The target is SarZ, a helix-turn-helix transcriptional regulator from Pseudomonadota. The site is mostly helical, with aromatic and aliphatic side chains lying beside arginines and other polar groups.

Target sequence: MTKFNNLLLNNQLCFALYAATNSVIRYYRIYLNEIGITYTQYLVLLVLWEQESTNVNKIAKTLQLDSPTVTPIIQKLEKMNLVKRERSKSDERIVIVSLTKNGIDLEHQVAAIQDKVACKTQLNTKDFDELKETLNNLTKTMSEKEQDKENLLSQK

The starting design is a 66-residue minibinder: DDSDEEIERLLEELIEAAENGDIIKAFKLRFKILALLENNGASDEEIDRTLDFMERIFYRILRAQQ

The two are predicted to dock like this:
């Protein structure tokens, strides 16, 4: 709330971020279609390339989505032999999601796509890195405020 | 079909979120709509039109709240 004290200002910043994200998605979709994956599949794979073994709920939390939204994406990736799902031996309610060898090998092609999308921004390397750092710091600040609120509520 | 009804419902939720200034919800709804379109095999043109539609609605709502 305090970081966004002016609703009018906040709305203009959020629209700029919203519109920029749409533009980035369109370029990613162009290149990702060449290797047969969708943008939302790419987001799930990003989580899996960073995390060795995880579950549907953690993937959804990382992407700030819900599990019913993420499950169909994972099912498609499984049909494409890029991920596999197994029930946890210690708790059958938990479904473990991991990359197959094909999913691991795909990362190099996607890294090349990230370079192509970065070129389309027409930002030099310094400005690109500064923009990314600024957005990451904004995200950290917003997440810390949300965590502080949840921690206060949970003390009851 | 059931997918078209779901997309329409989610678009209505996105409009309401934008009208209420709930920008985070609007961001999440965009990705949910995109995931549904992609999983259902929507054409690139339909996806582009839907992304454009959400952006134009969002802009108009924010401008109307000046």
């Amino acid at each position: 709330m305090t970081k966004f004290n002016n609703l009018l200002l906040n709305n203009q910043l959020c629209f700029a971020l919203y519109a920029a994200t749409n533009s980035v998605i369109r370029y990613y979709r162009i290149y990702l279609n060449e290797i047969g994956i969708t943008y939302t599949q790419y987001l799930v794979l990003l989580v899996l390339w960073e995390q060795e073994s995880t579950n549907v709920n953690k993937i959804a939390k990382t992407l700030q989505l819900d599990s019913p939204t993420v499950t169909p994406i994972i099912q498609k990736l499984e049909k494409m032999n890029l991920v596999k799902r197994e029930r946890s031996k210690s708790d059958e309610r938990i479904v473990i999601v991991s990359l197959t060898k094909n999913g691991i090998d795909l990362e190099h092609q996607v890294a090349a796509i990230q370079d192509k999308v970065a070129c389309k921004t027409q930002l030099n390397t310094k400005d690109f890195d500064e923009l990314k750092e600024t957005l990451n710091n904004l995200t950290k600040t917003m997440s810390e405020k949300e965590q502080d609120k949840e921690n206060l509520l949970s003390q009851k | 079909d059931d997918s078209d009804e779901e997309i329409e419902r989610l678009l209505e939720e996105l409009i309401e979120a934008a009208e209420n200034g709930d920008i985070i919800k609007a961001f999440k709804l965009r990705f949910k709509i995109l995931a549904l379109l992609e999983n259902n095999g929507a054409s690139d043109e339909e996806i582009d039109r839907t992304l454009d539609f959400m952006e134009r609605i969002f802009y108009r709502i924010l401008r109307a709240q000046q």

The binder meets the site with its second and third helices. All structures and binding effects here are computed rather than measured, so they may be mistaken. Each variant is made from the reference, the best design so far, and compared with it.

The first variant pairs E38Y in helix 2 with I47A in helix 3, and predicted affinity decreases sharply. In the reference, binder Glu38 forms a salt bridge with target Arg29 and hydrogen bonds with Thr38, Thr40 and the Tyr39 and Thr40 backbone, while binder Ile47 rests against Arg29. The variant cannot be placed reliably on the target. Losing the carboxylate network is a plausible cause, though the smaller residue at 47 may contribute.

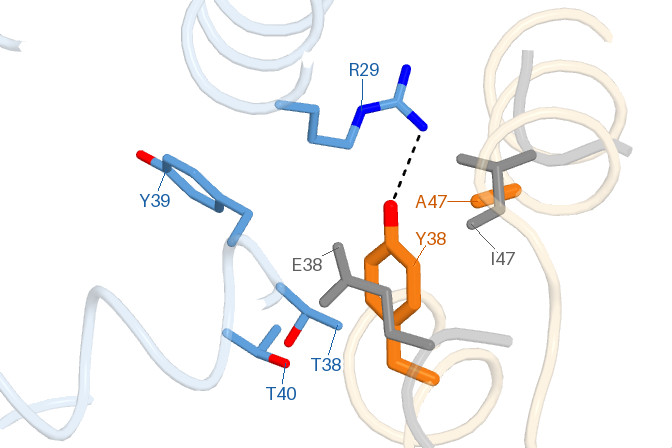
E38Y and I47A, with old side chains in gray, new ones in orange, and target Arg29, Thr38, Tyr39 and Thr40 in blue. The close-ups each come from a single predicted structure, whose polar contacts are dashed; the text goes by what most predictions agree on, which may be fewer bonds.

A35V with F58N comes out behind in the prediction. Binder Ala35 sits against target Thr40 and Ile73, and binder Phe58 against Phe15 and Tyr18. The new binding geometry is uncertain, but branched valine may crowd the first spot, and asparagine offers little nonpolar surface to the second.

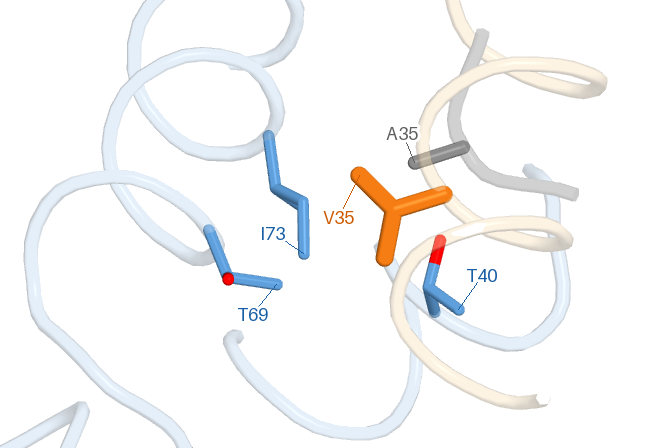
A35V beside target Thr40, Thr69 and Ile73.

I24K is expected to enhance affinity and becomes the reference. In helix 2, isoleucine grazes target Met142, whereas lysine brushes Glu146, and the binder's terminal Gln66 gains contact with target Leu8. Attraction between opposite charges may help, although so light a contact is weak evidence.

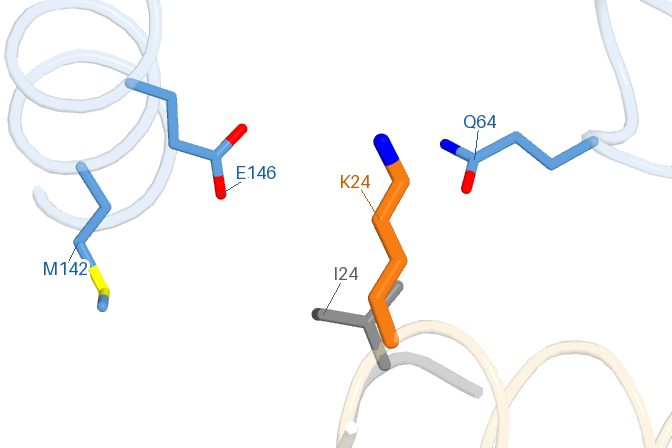
I24K with target Gln64, Met142 and Glu146.

D52Y is predicted to diminish binding greatly. Binder Asp52, in helix 3, forms a salt bridge with target Arg26, and the tyrosine variant yields no trustworthy arrangement of the complex. This lone mutation suggests that a bulky neutral ring cannot replace the small acid facing that arginine.

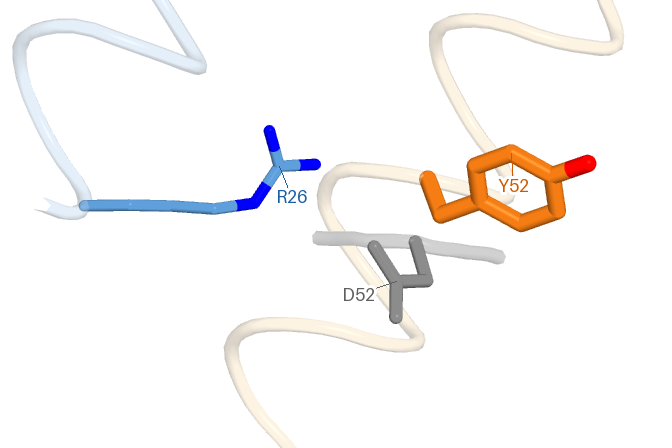
D52Y and target Arg26.

With F31L and L51M, predicted affinity increases, and both are kept. Binder Phe31 only skims a patch that includes target Leu43 and Leu65, while leucine settles against both. At binder position 51, leucine lies on target Arg26, whereas flexible methionine reaches Asn22 and Ile25. Either or both may improve the fit.

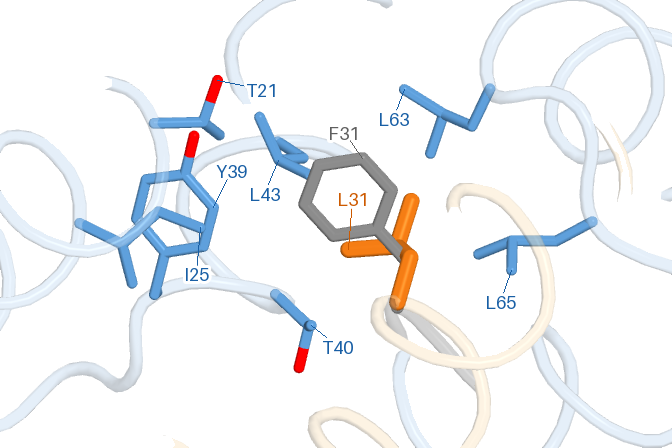
F31L among target Thr21, Ile25, Tyr39, Thr40, Leu43, Leu63 and Leu65.

The variant carrying E38Q and M51Q is far inferior by the score. Binder Gln38 keeps hydrogen bonds to target Thr40 but loses the Arg29 salt bridge and the bonds to Thr38 and the Tyr39 backbone. Binder Gln51 makes only glancing contact with target Asn22 and Ile25. Lost charge and looser packing are both plausible costs, and they cannot be separated here.

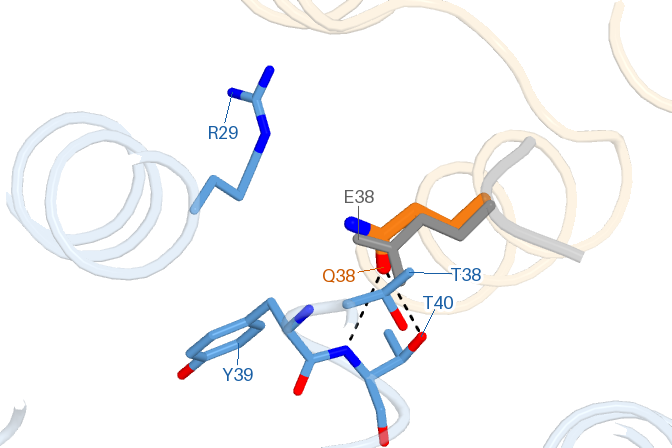
E38Q facing target Arg29, Thr38, Tyr39 and Thr40.

K28R together with L34I comes out ahead in the prediction, giving a new reference. Binder Arg28 lies against target Gln64, as lysine does. Binder Ile34 keeps target Ile25 but gives up Tyr39 and Thr40, while binder Leu62 gains a backbone hydrogen bond to target Asn11. The local contacts do not clearly explain the gain.

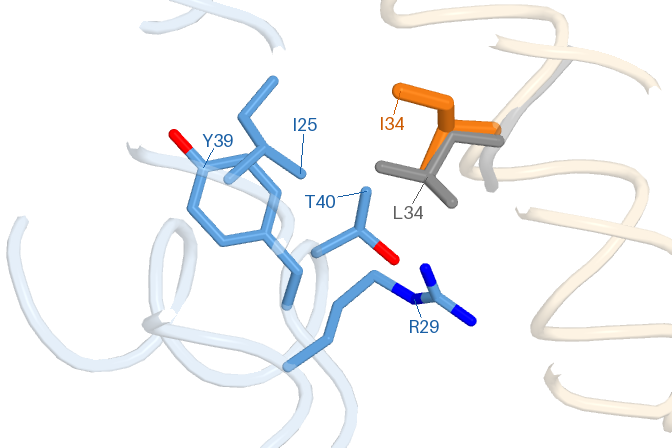
L34I with target Ile25, Arg29, Tyr39 and Thr40.

Combining R30Q and Y59K is expected to reduce affinity. From helix 2, binder Arg30 lies along target Tyr18 and Thr21 and hydrogen bonds to Asn22 and the Tyr18 backbone. The shorter glutamine bonds to Tyr18 and Asn22 but loses the backbone bond and the Thr21 contact. Binder position 59, in helix 3, touches target Phe15 with either residue, so position 30 seems the likelier cause.

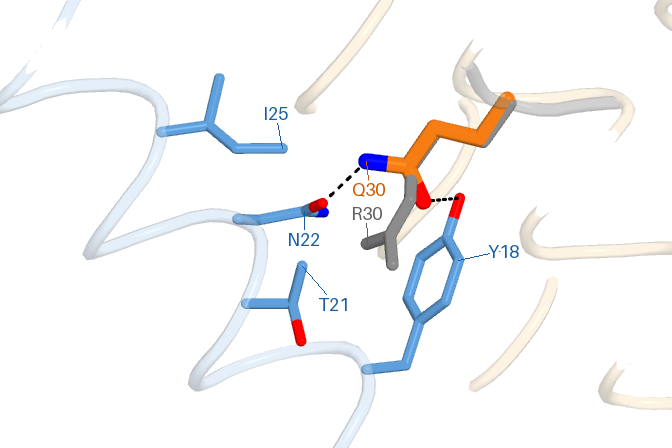
R30Q beside target Tyr18, Thr21, Asn22 and Ile25.

M54G with Y59K leaves predicted affinity about the same, and the reference stands. Binder position 54 hardly reaches target Tyr18 as either methionine or glycine, and binder Lys59 still meets target Phe15. Some nearby packing is lost at little apparent cost, suggesting that Met54 is peripheral.

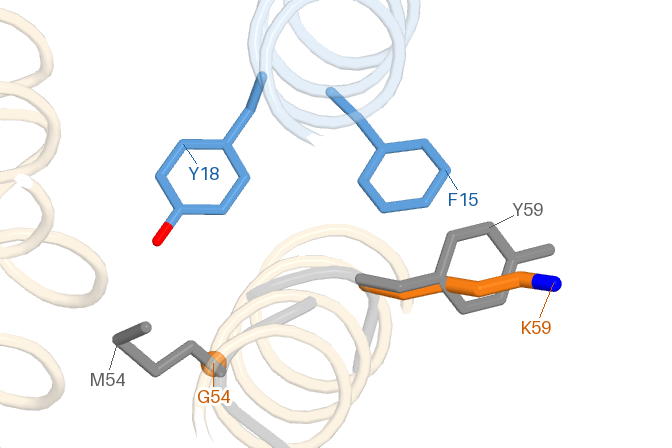
Y59K and M54G with target Phe15 and Tyr18.

R30Q paired with E55L falls far behind in the prediction. Binder Gln30 again loses the bond to the target Tyr18 backbone. In helix 3, Leu55 preserves the packing of Glu55 on target Phe15, Tyr18 and Ala19 but cannot hydrogen bond to Asn22. The salt bridge from binder Asp48 to target Arg26 also disappears. Nonpolar contact apparently does not make up for these polar losses.

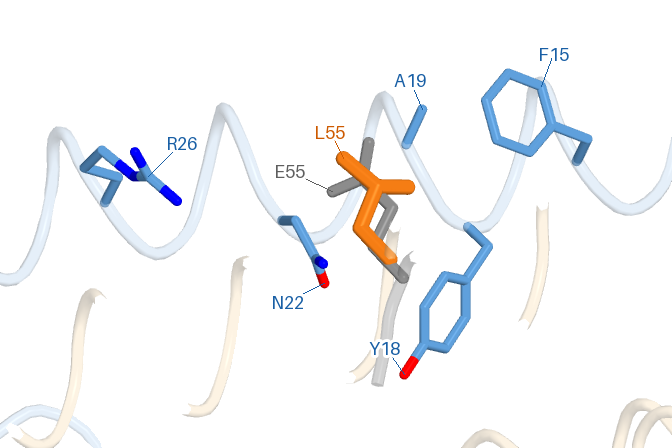
E55L among target Phe15, Tyr18, Ala19, Asn22 and Arg26.

For L31W with Q66S, predicted affinity decreases steeply. Binder Leu31 contacts target Tyr39, Leu43 and Leu65, while tryptophan keeps Tyr39 but exchanges the leucines for Thr21 and Ile25. At the binder's end, serine nearly loses touch with target Leu8. Like phenylalanine, tryptophan may fit the leucine patch poorly, though the shorter residue at 66 could share the cost.

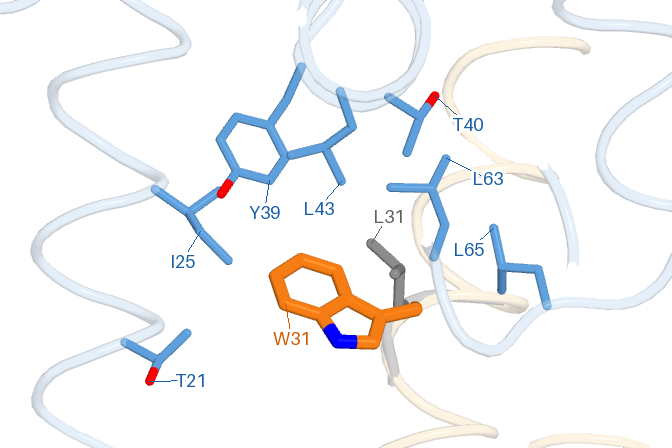
L31W with target Thr21, Ile25, Tyr39, Thr40, Leu43, Leu63 and Leu65.

Y59K alone is about level with the reference by the score and is not kept. Lysine retains the contact with target Phe15, presumably through its methylene groups. This points more firmly to R30Q as the source of the earlier loss when the two are combined.

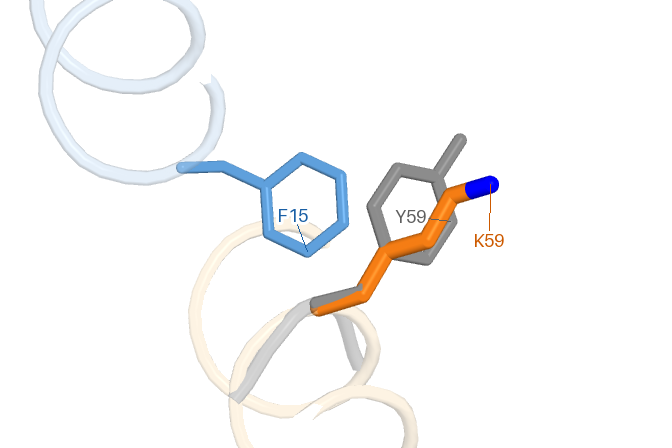
Y59K next to target Phe15.

D1S and A26V together are predicted to boost binding, and both enter the reference. Binder position 1 has no lasting target contact either way. In helix 2, Ala26 also has none, but valine reaches target Tyr18. Added nonpolar surface against that ring is the likely benefit, although A26V is not tested alone.

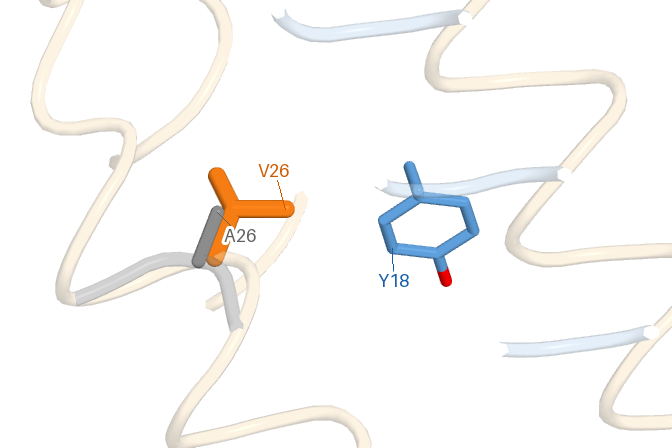
A26V beside target Tyr18.

A35F with F58I is expected to reduce affinity greatly. Binder Ala35 touches target Thr40, while phenylalanine also reaches Leu43, Leu65, Thr69 and Ile73. Yet binder Leu31 loses target Tyr39, binder Ile34 loses Ile25, and binder Glu38 loses its bond to the Tyr39 backbone. At binder position 58, isoleucine keeps target Tyr18 but not Phe15. The large ring may displace its neighbors, with lost aromatic packing at 58 another possible cost.

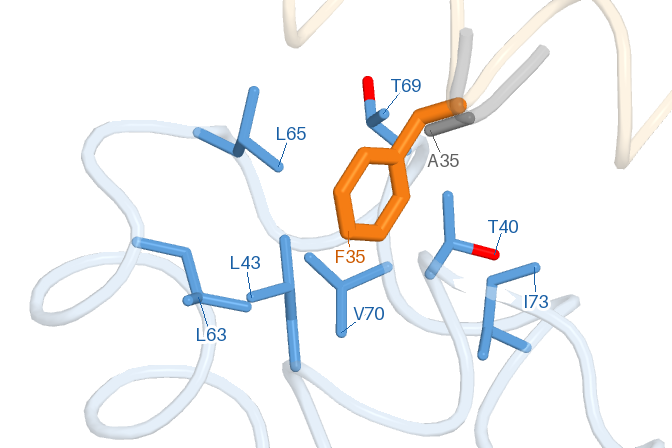
A35F among target Thr40, Leu43, Leu63, Leu65, Thr69, Val70 and Ile73.

Y59R makes little difference to predicted affinity, so tyrosine stays. Arginine also lies against target Phe15, which suggests that a long side chain can stand in for the ring here.

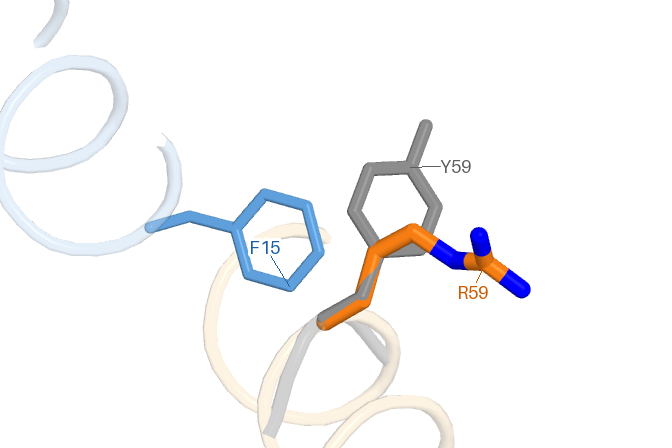
Y59R next to target Phe15.

With D44A, predicted binding is essentially unchanged, as is the reference. Binder Asp44, in helix 3, has a salt bridge to target Arg29 and a hydrogen bond to Asn33, while alanine offers only a backbone hydrogen bond to Arg29. This acid may be dispensable because binder Glu38 also pairs with that arginine.

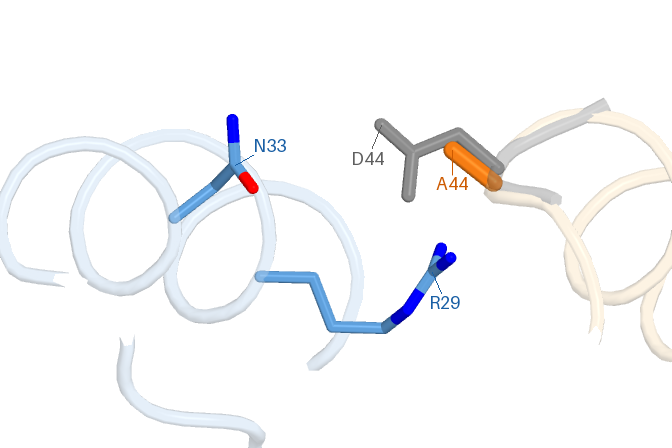
D44A with target Arg29 and Asn33.

R30M with L62Y comes out far behind in the prediction. Binder Met30 still rests on target Tyr18 but lacks arginine's hydrogen bonds and its Thr21 contact. At binder position 62, tyrosine keeps target Asn11 but loses Phe15, and binder Gln66 leaves target Leu8. The result fits a need for arginine's reach and polar tip, although L62Y may also contribute.

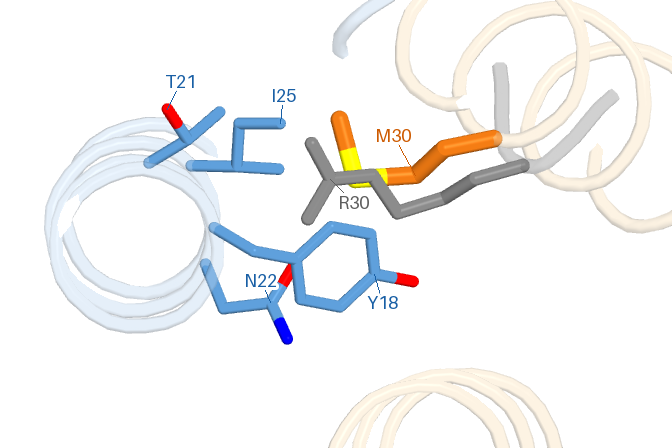
R30M beside target Tyr18, Thr21, Asn22 and Ile25.

The best design overall carries D1S, I24K, A26V, K28R, F31L, L34I and L51M. It is far superior to the start in the prediction, and its confidently modelled interface includes a salt bridge from binder Lys24 to target Glu146.

Final sequence: SDSDEEIERLLEELIEAAENGDIKKVFRLRLKIIALLENNGASDEEIDRTMDFMERIFYRILRAQQ

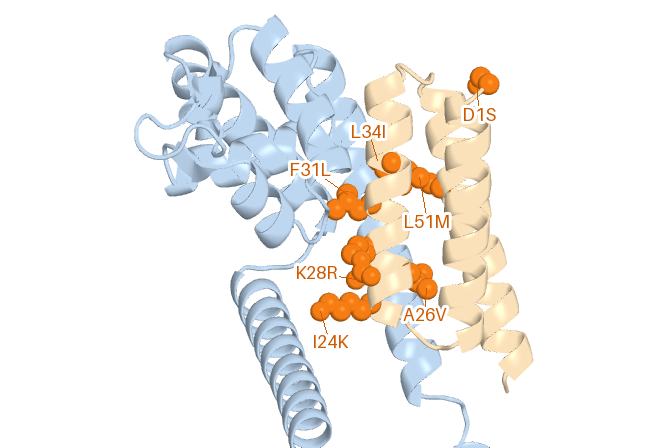
The whole final complex, with the target in pale blue, the binder in pale orange, and side chains that differ from the start as orange spheres.

Against this target, the predictions favor a binder with well-placed charged side chains: Glu38 for target Arg29 and the Thr38 to Thr40 segment, Asp52 for target Arg26, and Arg30, probably helped by Glu55, for target Tyr18 and Asn22. Lysine is also favored at binder position 24, near target Glu146. Among these, only positions 24 and 52 are tested by single mutations.

Around them, the favored designs have aliphatic side chains of moderate size: binder Val26 on target Tyr18, Leu31 on the Leu43 and Leu65 patch, and Ile34 and Met51 on Ile25. They keep a small Ala35, along with Phe58 and Leu62 against target Phe15, though all these preferences come from paired mutations. Binder positions 44, 54 and 59 tolerate the replacements tried. The predictions argue against neutral residues at 30, 38 or 52, and against large rings at 31 or 35, even where a ring touches more of the target.